# Shaping a Nanobody Interface with an Oceanobacillus Glutaredoxin Domain

The target was a glutaredoxin domain-containing protein from Oceanobacillus: MDNYDVIIYVSDNNQYCTKVVNLVKKYDVTYKIKNVTQNRDYMTEMQKKGVYGTPAMFVKGEKLSILGFQKERIHHTLRKVEN

The starting binder was a 126-residue nanobody: QVQLQESGGGLVMTGGSLRLSCAVSGRSVSSLSVAWFRQAPGKEREFVSGMNAEGDRKYSADSVKDRFTISRDKTKNTVYLQMNSLKPEDTAVYYCAANRPAEPTSPEDESEYNYWGQGTQVTVSS

The site comprised the target's strand residues Tyr31 to Ile33, the preceding loop from Tyr27 to Thr30, the helical Lys25, and further loop residues at Asn3 to Asp5 and Asn83. Numbering runs sequentially along each chain, without an antibody scheme. All structures and binding effects described here were computed, and none was measured.

## CDR3 and CDR1 side chains

The first mutation was Arg100→Thr in CDR3. The starting design, initially the running best, had no reliably modelled pose, so the arginine's partners were unknown. With threonine, the binder was predicted to rank below it. The mutant's placement was equally uncertain, leaving no structural explanation.

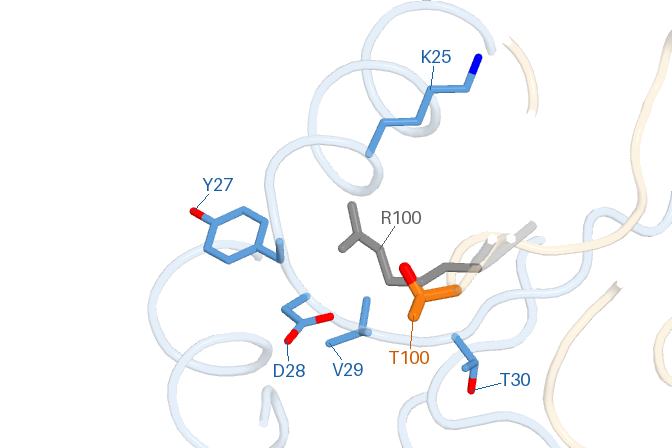
Arg100→Thr near target Lys25 and Tyr27 to Thr30, with the old side chain gray, the new one orange and target residues blue. Dashes in these pictures mark polar contacts in a single prediction; the text follows the consensus of the predictions, so the two can differ.

Arg27→Ser replaced a CDR1 arginine whose contacts were likewise unknown. Carrying it, the binder was expected to attach less firmly. Again, no dependable pose emerged to show why.

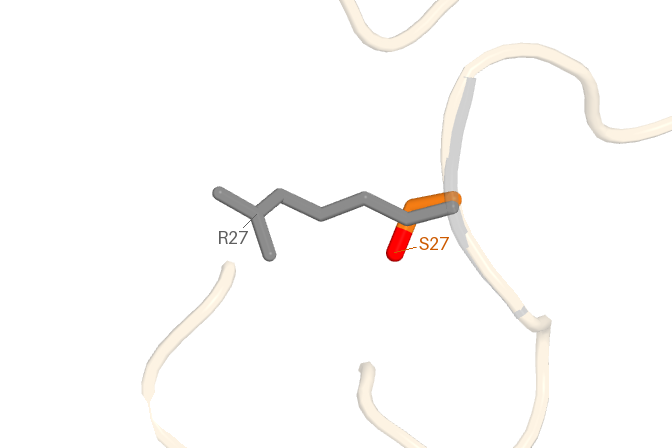
Arg27→Ser, with the old binder laid onto the new pose and no target residue near enough to draw.

Next came Asn99→Ser in CDR3, where no contacts could yet be assigned. In the model it appeared to enhance binding greatly, and the mutant became the running best. The complex now had a defined pose, although Ser99 made no persistent contact with the target. The benefit was presumably indirect: a smaller side chain may have let CDR3 adopt a shape that presented its neighbouring residues to the target.

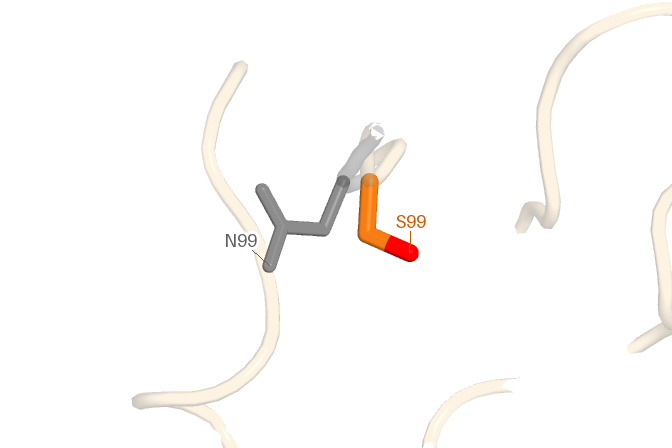
Asn99→Ser, with no target residue within drawing distance.

Gly26→Val/Arg27→Lys/Ser30→Ala altered CDR1. In the running best, Arg27 formed a salt bridge with target Asp5, hydrogen-bonded to the backbone of target Asp28 and lay against target Thr30 and Asn83. Gly26 grazed target Asn83, and Ser30 brushed target Asn3 and Tyr4. Modelled with the target, this mutant was seemingly a much weaker binder. It lost its defined pose. Valine may have restricted a backbone that needed glycine's flexibility, but the three effects could not be separated.

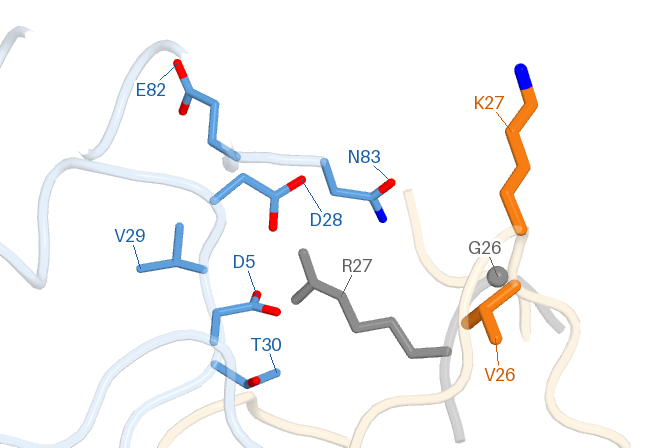
Arg27→Lys and Gly26→Val laid onto the earlier pose, near target Asp5, Asp28, Thr30 and Asn83.

## The CDR3 periphery

Glu103→Asp shortened an acidic side chain that had no stable partner on the target. With this mutation, the binder ranked above the running best in predicted binding, and Asp103 was carried forward with Ser99. The aspartate formed a salt bridge with target Lys32. Since the charge was unchanged, the likely advantage was geometric, with one fewer methylene group holding the carboxylate where the lysine could meet it.

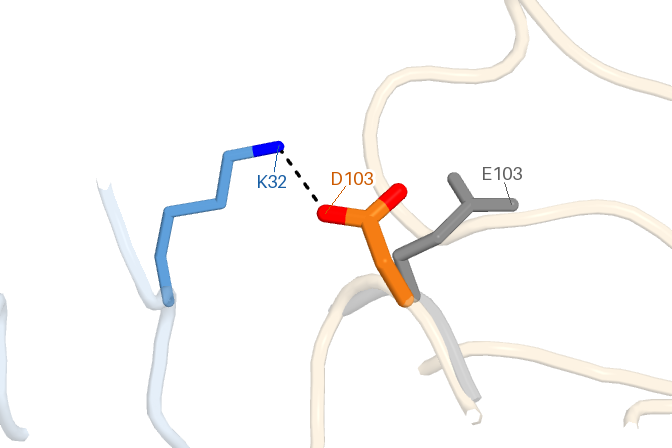
Glu103→Asp beside target Lys32.

Tyr115→Asn replaced a tyrosine that hydrogen-bonded to target Asp28. Carrying asparagine, the binder was predicted to attach far less firmly. Asn115 kept no regular contact with the target. Although asparagine can donate hydrogen bonds, it was probably too short to span the distance covered by the phenol group.

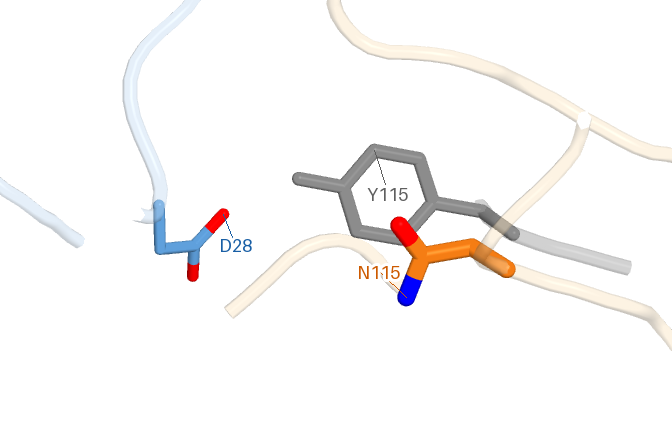
Tyr115→Asn with target Asp28.

## Contacts around target Asp5 and Thr30

Arg27→Tyr/Arg100→Tyr/Asp103→Trp exchanged charged residues for aromatic ones. The originals formed salt bridges with target Asp5, Asp28 and Lys32, respectively. Arg100 also rested against target Asp28, Val29 and Tyr31, sharing a backbone hydrogen bond with the last. When modelled, the combination appeared to impair binding severely. No reliable pose remained, plausibly because neutral rings could not replace the charge pairs, although added bulk may also have mattered.

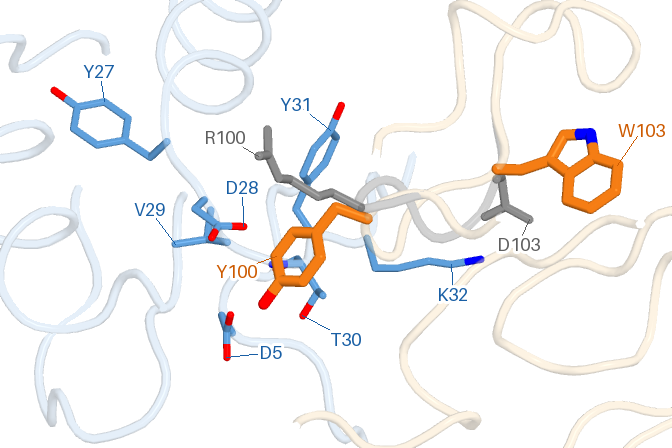
Arg100→Tyr and Asp103→Trp laid onto the earlier pose, with target Asp5 and Tyr27 to Lys32.

Arg27→Trp/Ser30→Tyr/Ala53→Trp introduced rings into CDR1 and CDR2. Arg27 paired with target Asp5, Ser30 lightly touched target Asn3 and Tyr4, and Ala53 sat against that same tyrosine. The mutant was computed to be a far weaker binder. It could not be placed with confidence. Loss of the salt bridge or crowding near target Tyr4 could each have contributed.

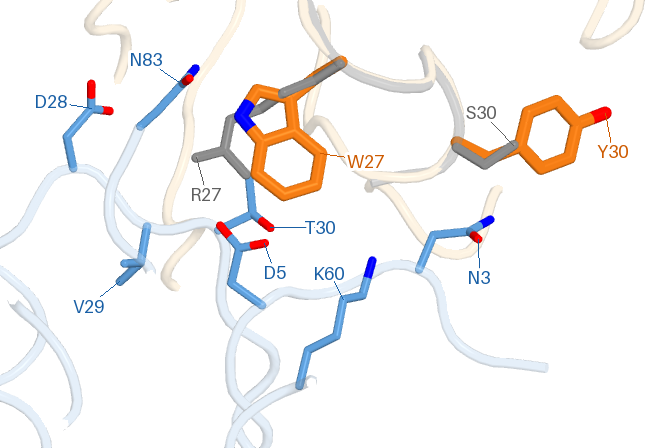
Arg27→Trp and Ser30→Tyr laid onto the earlier pose, near target Asn3, Asp5, Thr30 and Asn83.

Arg27→Gly removed the side chain that reached target Asp5, Asp28, Thr30 and Asn83. With glycine, the binder was predicted to rank far below the running best. The pose again became uncertain. Because this single mutation added no bulk, it suggested that the arginine's contacts helped anchor CDR1, though greater loop flexibility may have added to the cost.

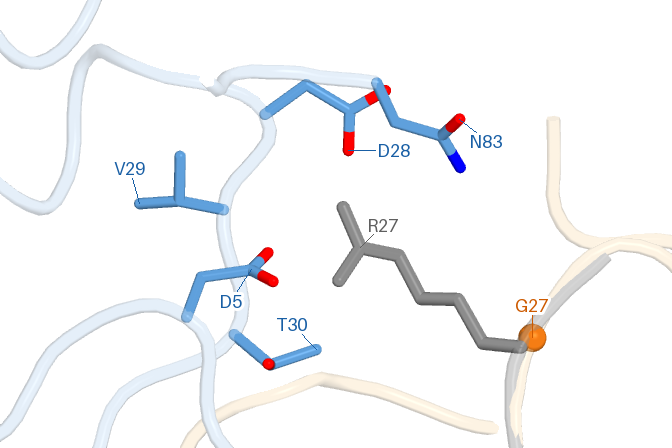
Arg27→Gly laid onto the earlier pose, with target Asp5, Asp28 to Thr30 and Asn83.

Arg27→Lys/Leu32→Phe/Pro101→Met changed the partner of target Asp5, a leucine that just reached target Thr30, and a proline lying against target Tyr31. Carrying these mutations, the binder was expected to attach more firmly, and all three entered the running best. Lys27 kept the salt bridge and the contact with target Thr30, but not those with Asp28 and Asn83. Phe32 packed against target Thr30, and Met101 against target Tyr31. Binder Ser31 and Arg100 gained hydrogen bonds to the target backbone at Asn3 and Lys25, respectively, and Arg100 also met target Thr30. Closer packing around that threonine may explain the gain, which could not be credited to any one mutation.

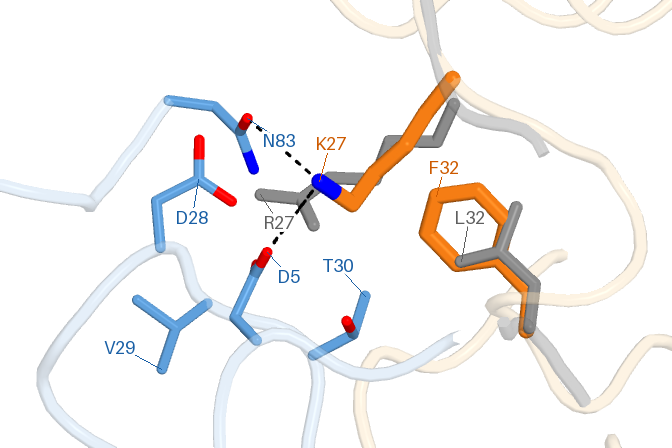
Arg27→Lys and Leu32→Phe with target Asp5, Asp28 to Thr30 and Asn83.

## The target loop, its adjoining strand and the rim

Arg100→Ser truncated a well-connected side chain. Arg100 hydrogen-bonded to the target backbone at Lys25 and Tyr27, formed a salt bridge with target Asp28 and lay along Asp28 to Thr30, while its main chain paired with target Tyr31. The modelled mutation appeared to weaken binding greatly. Serine retained only the Thr30 contact and the main-chain bond, suggesting that holding the target loop required a long, positively charged side chain.

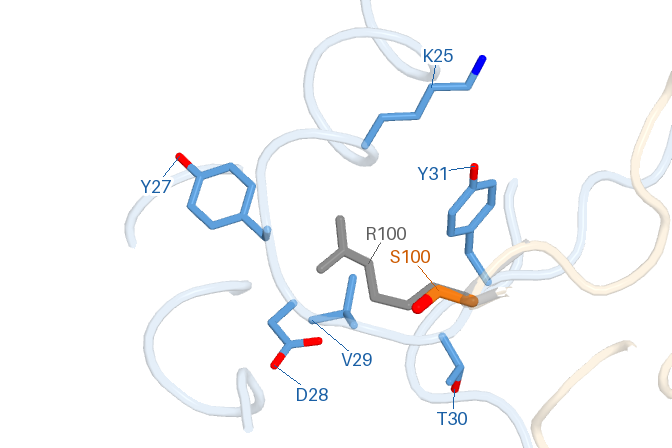
Arg100→Ser with target Lys25 and Tyr27 to Tyr31.

Ser30→Arg enlarged a residue in glancing contact with target Asn3 and Tyr4. In the computed complex, the mutant was seemingly little different as a binder, and it was not retained. Arg30 leaned against target Asn3 but found no charged partner, so the added contact was probably worth little.

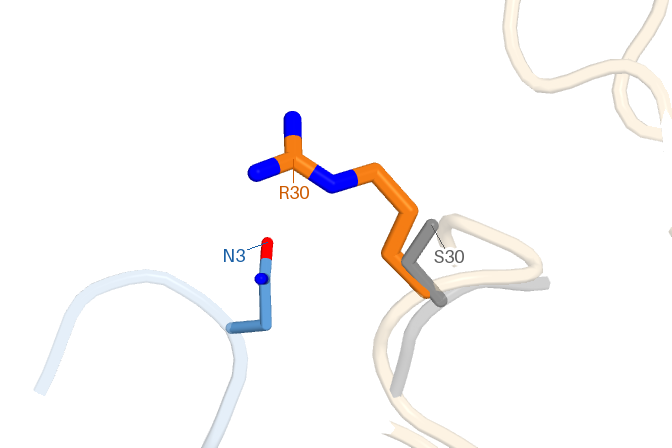
Ser30→Arg beside target Asn3.

Lys27→Arg/Arg57→Tyr/Asp103→Glu combined two reversions with a CDR2 mutation. Lys27 contacted target Asp5 and Thr30, Arg57 had no consistent partner, and Asp103 paired with target Lys32. With these mutations, predicted binding fell far below that of the running best. Arg27 kept the Asp5 salt bridge, but both it and binder Ser31 lost their packing against target Thr30. Neither Tyr57 nor Glu103 engaged the target steadily, although Met101 gained contact with target Ile33. Losing the Lys32 salt bridge probably contributed, consistent with the earlier single mutation at position 103.

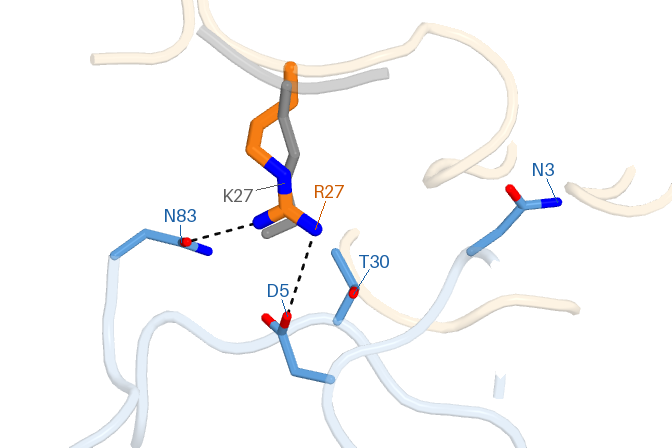
Lys27→Arg with target Asn3, Asp5, Thr30 and Asn83.

Ser30→Tyr/Glu54→Tyr/Ala102→His altered the binder around target Tyr4, which Ser30 skimmed and Glu54 hydrogen-bonded. Ala102 fitted against target Tyr4 and Lys32 and shared a backbone hydrogen bond with target Tyr31. Carrying these mutations, the binder was predicted to attach much less firmly. No trustworthy pose was obtained. Histidine may have crowded the backbone pairing, or the glutamate's hydrogen bond may have been missed.

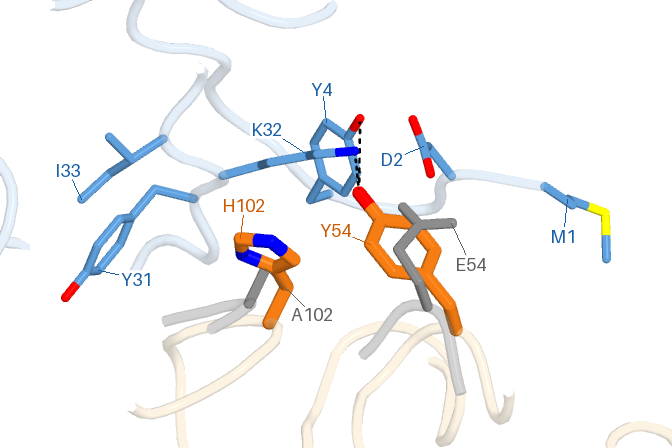
Glu54→Tyr and Ala102→His with target Met1, Asp2, Tyr4 and Tyr31 to Ile33.

Met101→Asn placed a polar residue where methionine lay against target Tyr31. In the model it appeared to leave binding essentially unaffected, and methionine was kept. Asn101 preserved that contact, while Arg100 lost its packing against target Thr30. Position 101 therefore seemed not to require a hydrophobic side chain.

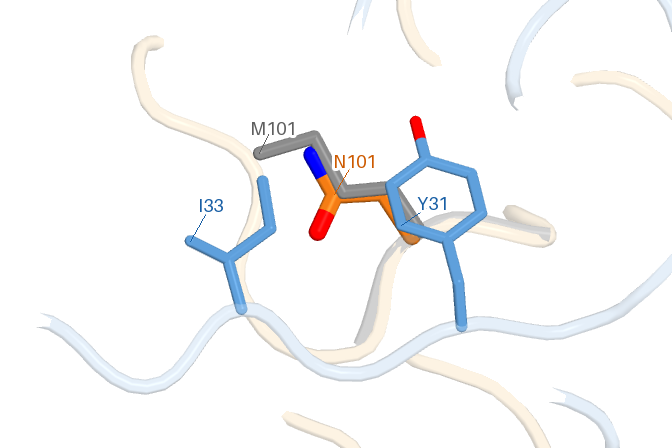
Met101→Asn with target Tyr31 and Ile33.

Ser30→Gly removed the small side chain bordering target Asn3 and Tyr4. The modelled mutant was seemingly about as strong a binder, so the running best stood. Glycine made the same marginal contacts, and Arg100 gained packing against target Tyr31. Together with the arginine mutant, this implied that the side chain at binder position 30 contributed little.

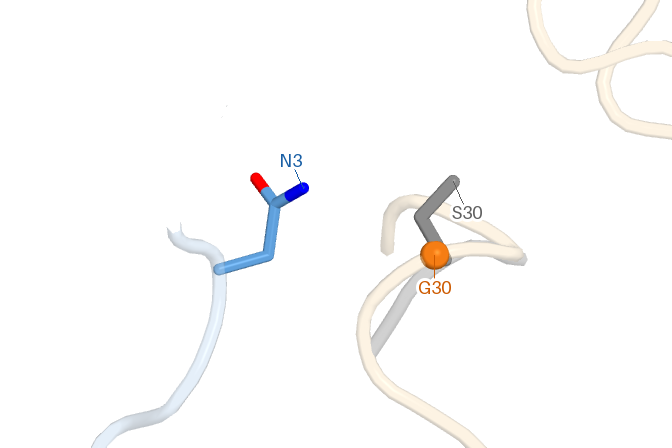
Ser30→Gly beside target Asn3.

Ser31→Glu/Glu54→Ser/Arg100→His changed all three CDRs. Ser31 hydrogen-bonded to the backbone of target Asn3 and touched target Thr30, Glu54 bonded to target Tyr4, and Arg100 engaged target Lys25 and Tyr27 to Tyr31. With this combination, the binder was predicted to rank far below the running best. Its position on the target became uncertain. A shorter, mostly neutral histidine was unlikely to replace arginine, and Glu31 may have been repelled by target Asp5, but neither effect was isolated.

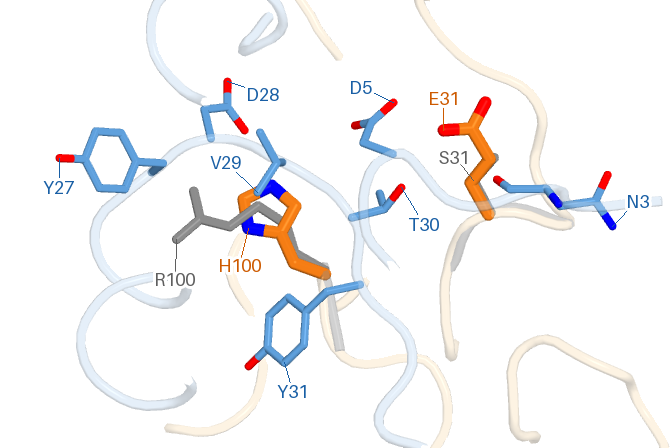
Arg100→His and Ser31→Glu laid onto the earlier pose, with target Asn3, Asp5 and Tyr27 to Tyr31.

Arg100→Lys substituted another basic residue for the one that engaged target Asp28 and the nearby backbone. Carrying lysine, the binder was expected to attach less firmly. Lys100 kept the hydrogen bonds to target Lys25, Tyr27 and Tyr31 and lay along Val29 to Tyr31, but lost both the salt bridge and the packing with Asp28. Arginine's broad guanidinium group could apparently serve the backbone and the carboxylate together, whereas lysine's single amino group could not.

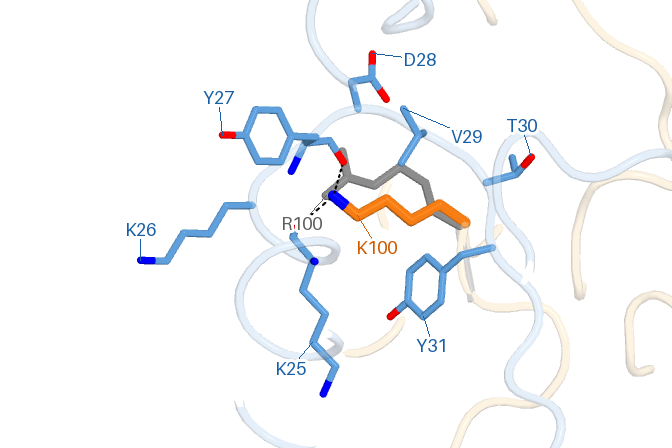
Arg100→Lys with target Lys25 to Tyr31.

## The assembled interface

The best design carried Arg27→Lys/Leu32→Phe/Asn99→Ser/Pro101→Met/Glu103→Asp. Its interface was modelled with confidence, and it was predicted to bind far better than the starting nanobody.

Its sequence was: QVQLQESGGGLVMTGGSLRLSCAVSGKSVSSFSVAWFRQAPGKEREFVSGMNAEGDRKYSADSVKDRFTISRDKTKNTVYLQMNSLKPEDTAVYYCAASRMADPTSPEDESEYNYWGQGTQVTVSS

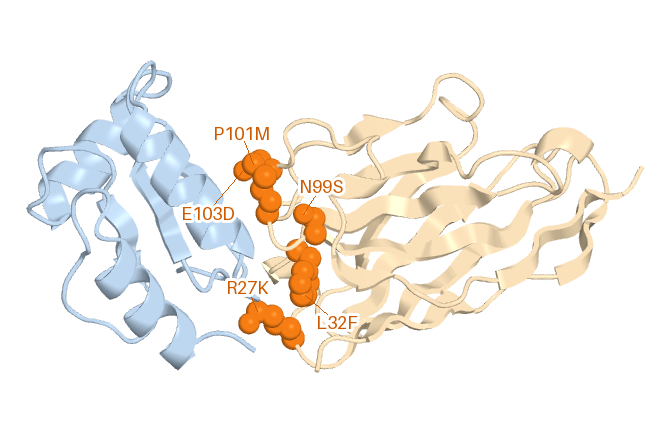
The whole final complex, with the target pale blue, the binder pale orange and side chains differing from the start as orange spheres.

The predictions favored a binder whose CDR3 backbone, at positions 100 and 102, paired with target Tyr31, flanked by complementary charges. These were Arg100 for target Asp28 and the adjacent backbone, the short Asp103 for target Lys32, and a basic residue at position 27, lysine in the best design, for target Asp5. They also favored Tyr115, long enough to hydrogen-bond to target Asp28, and the small Ser99, which probably supported the loop's shape. Binder Ser31 and Phe32 against target Thr30, and Ala53, Glu54 and Ala102 around target Tyr4, completed the interface, although none was tested alone.

Binder positions 30 and 101 tolerated the single substitutions tried. The changes to avoid, according to the models, were removing the basic side chain at 27, replacing Arg100 even with lysine, shortening Tyr115 and lengthening Asp103. Introducing several aromatic residues at once in place of small or charged contact residues was also consistently disfavored.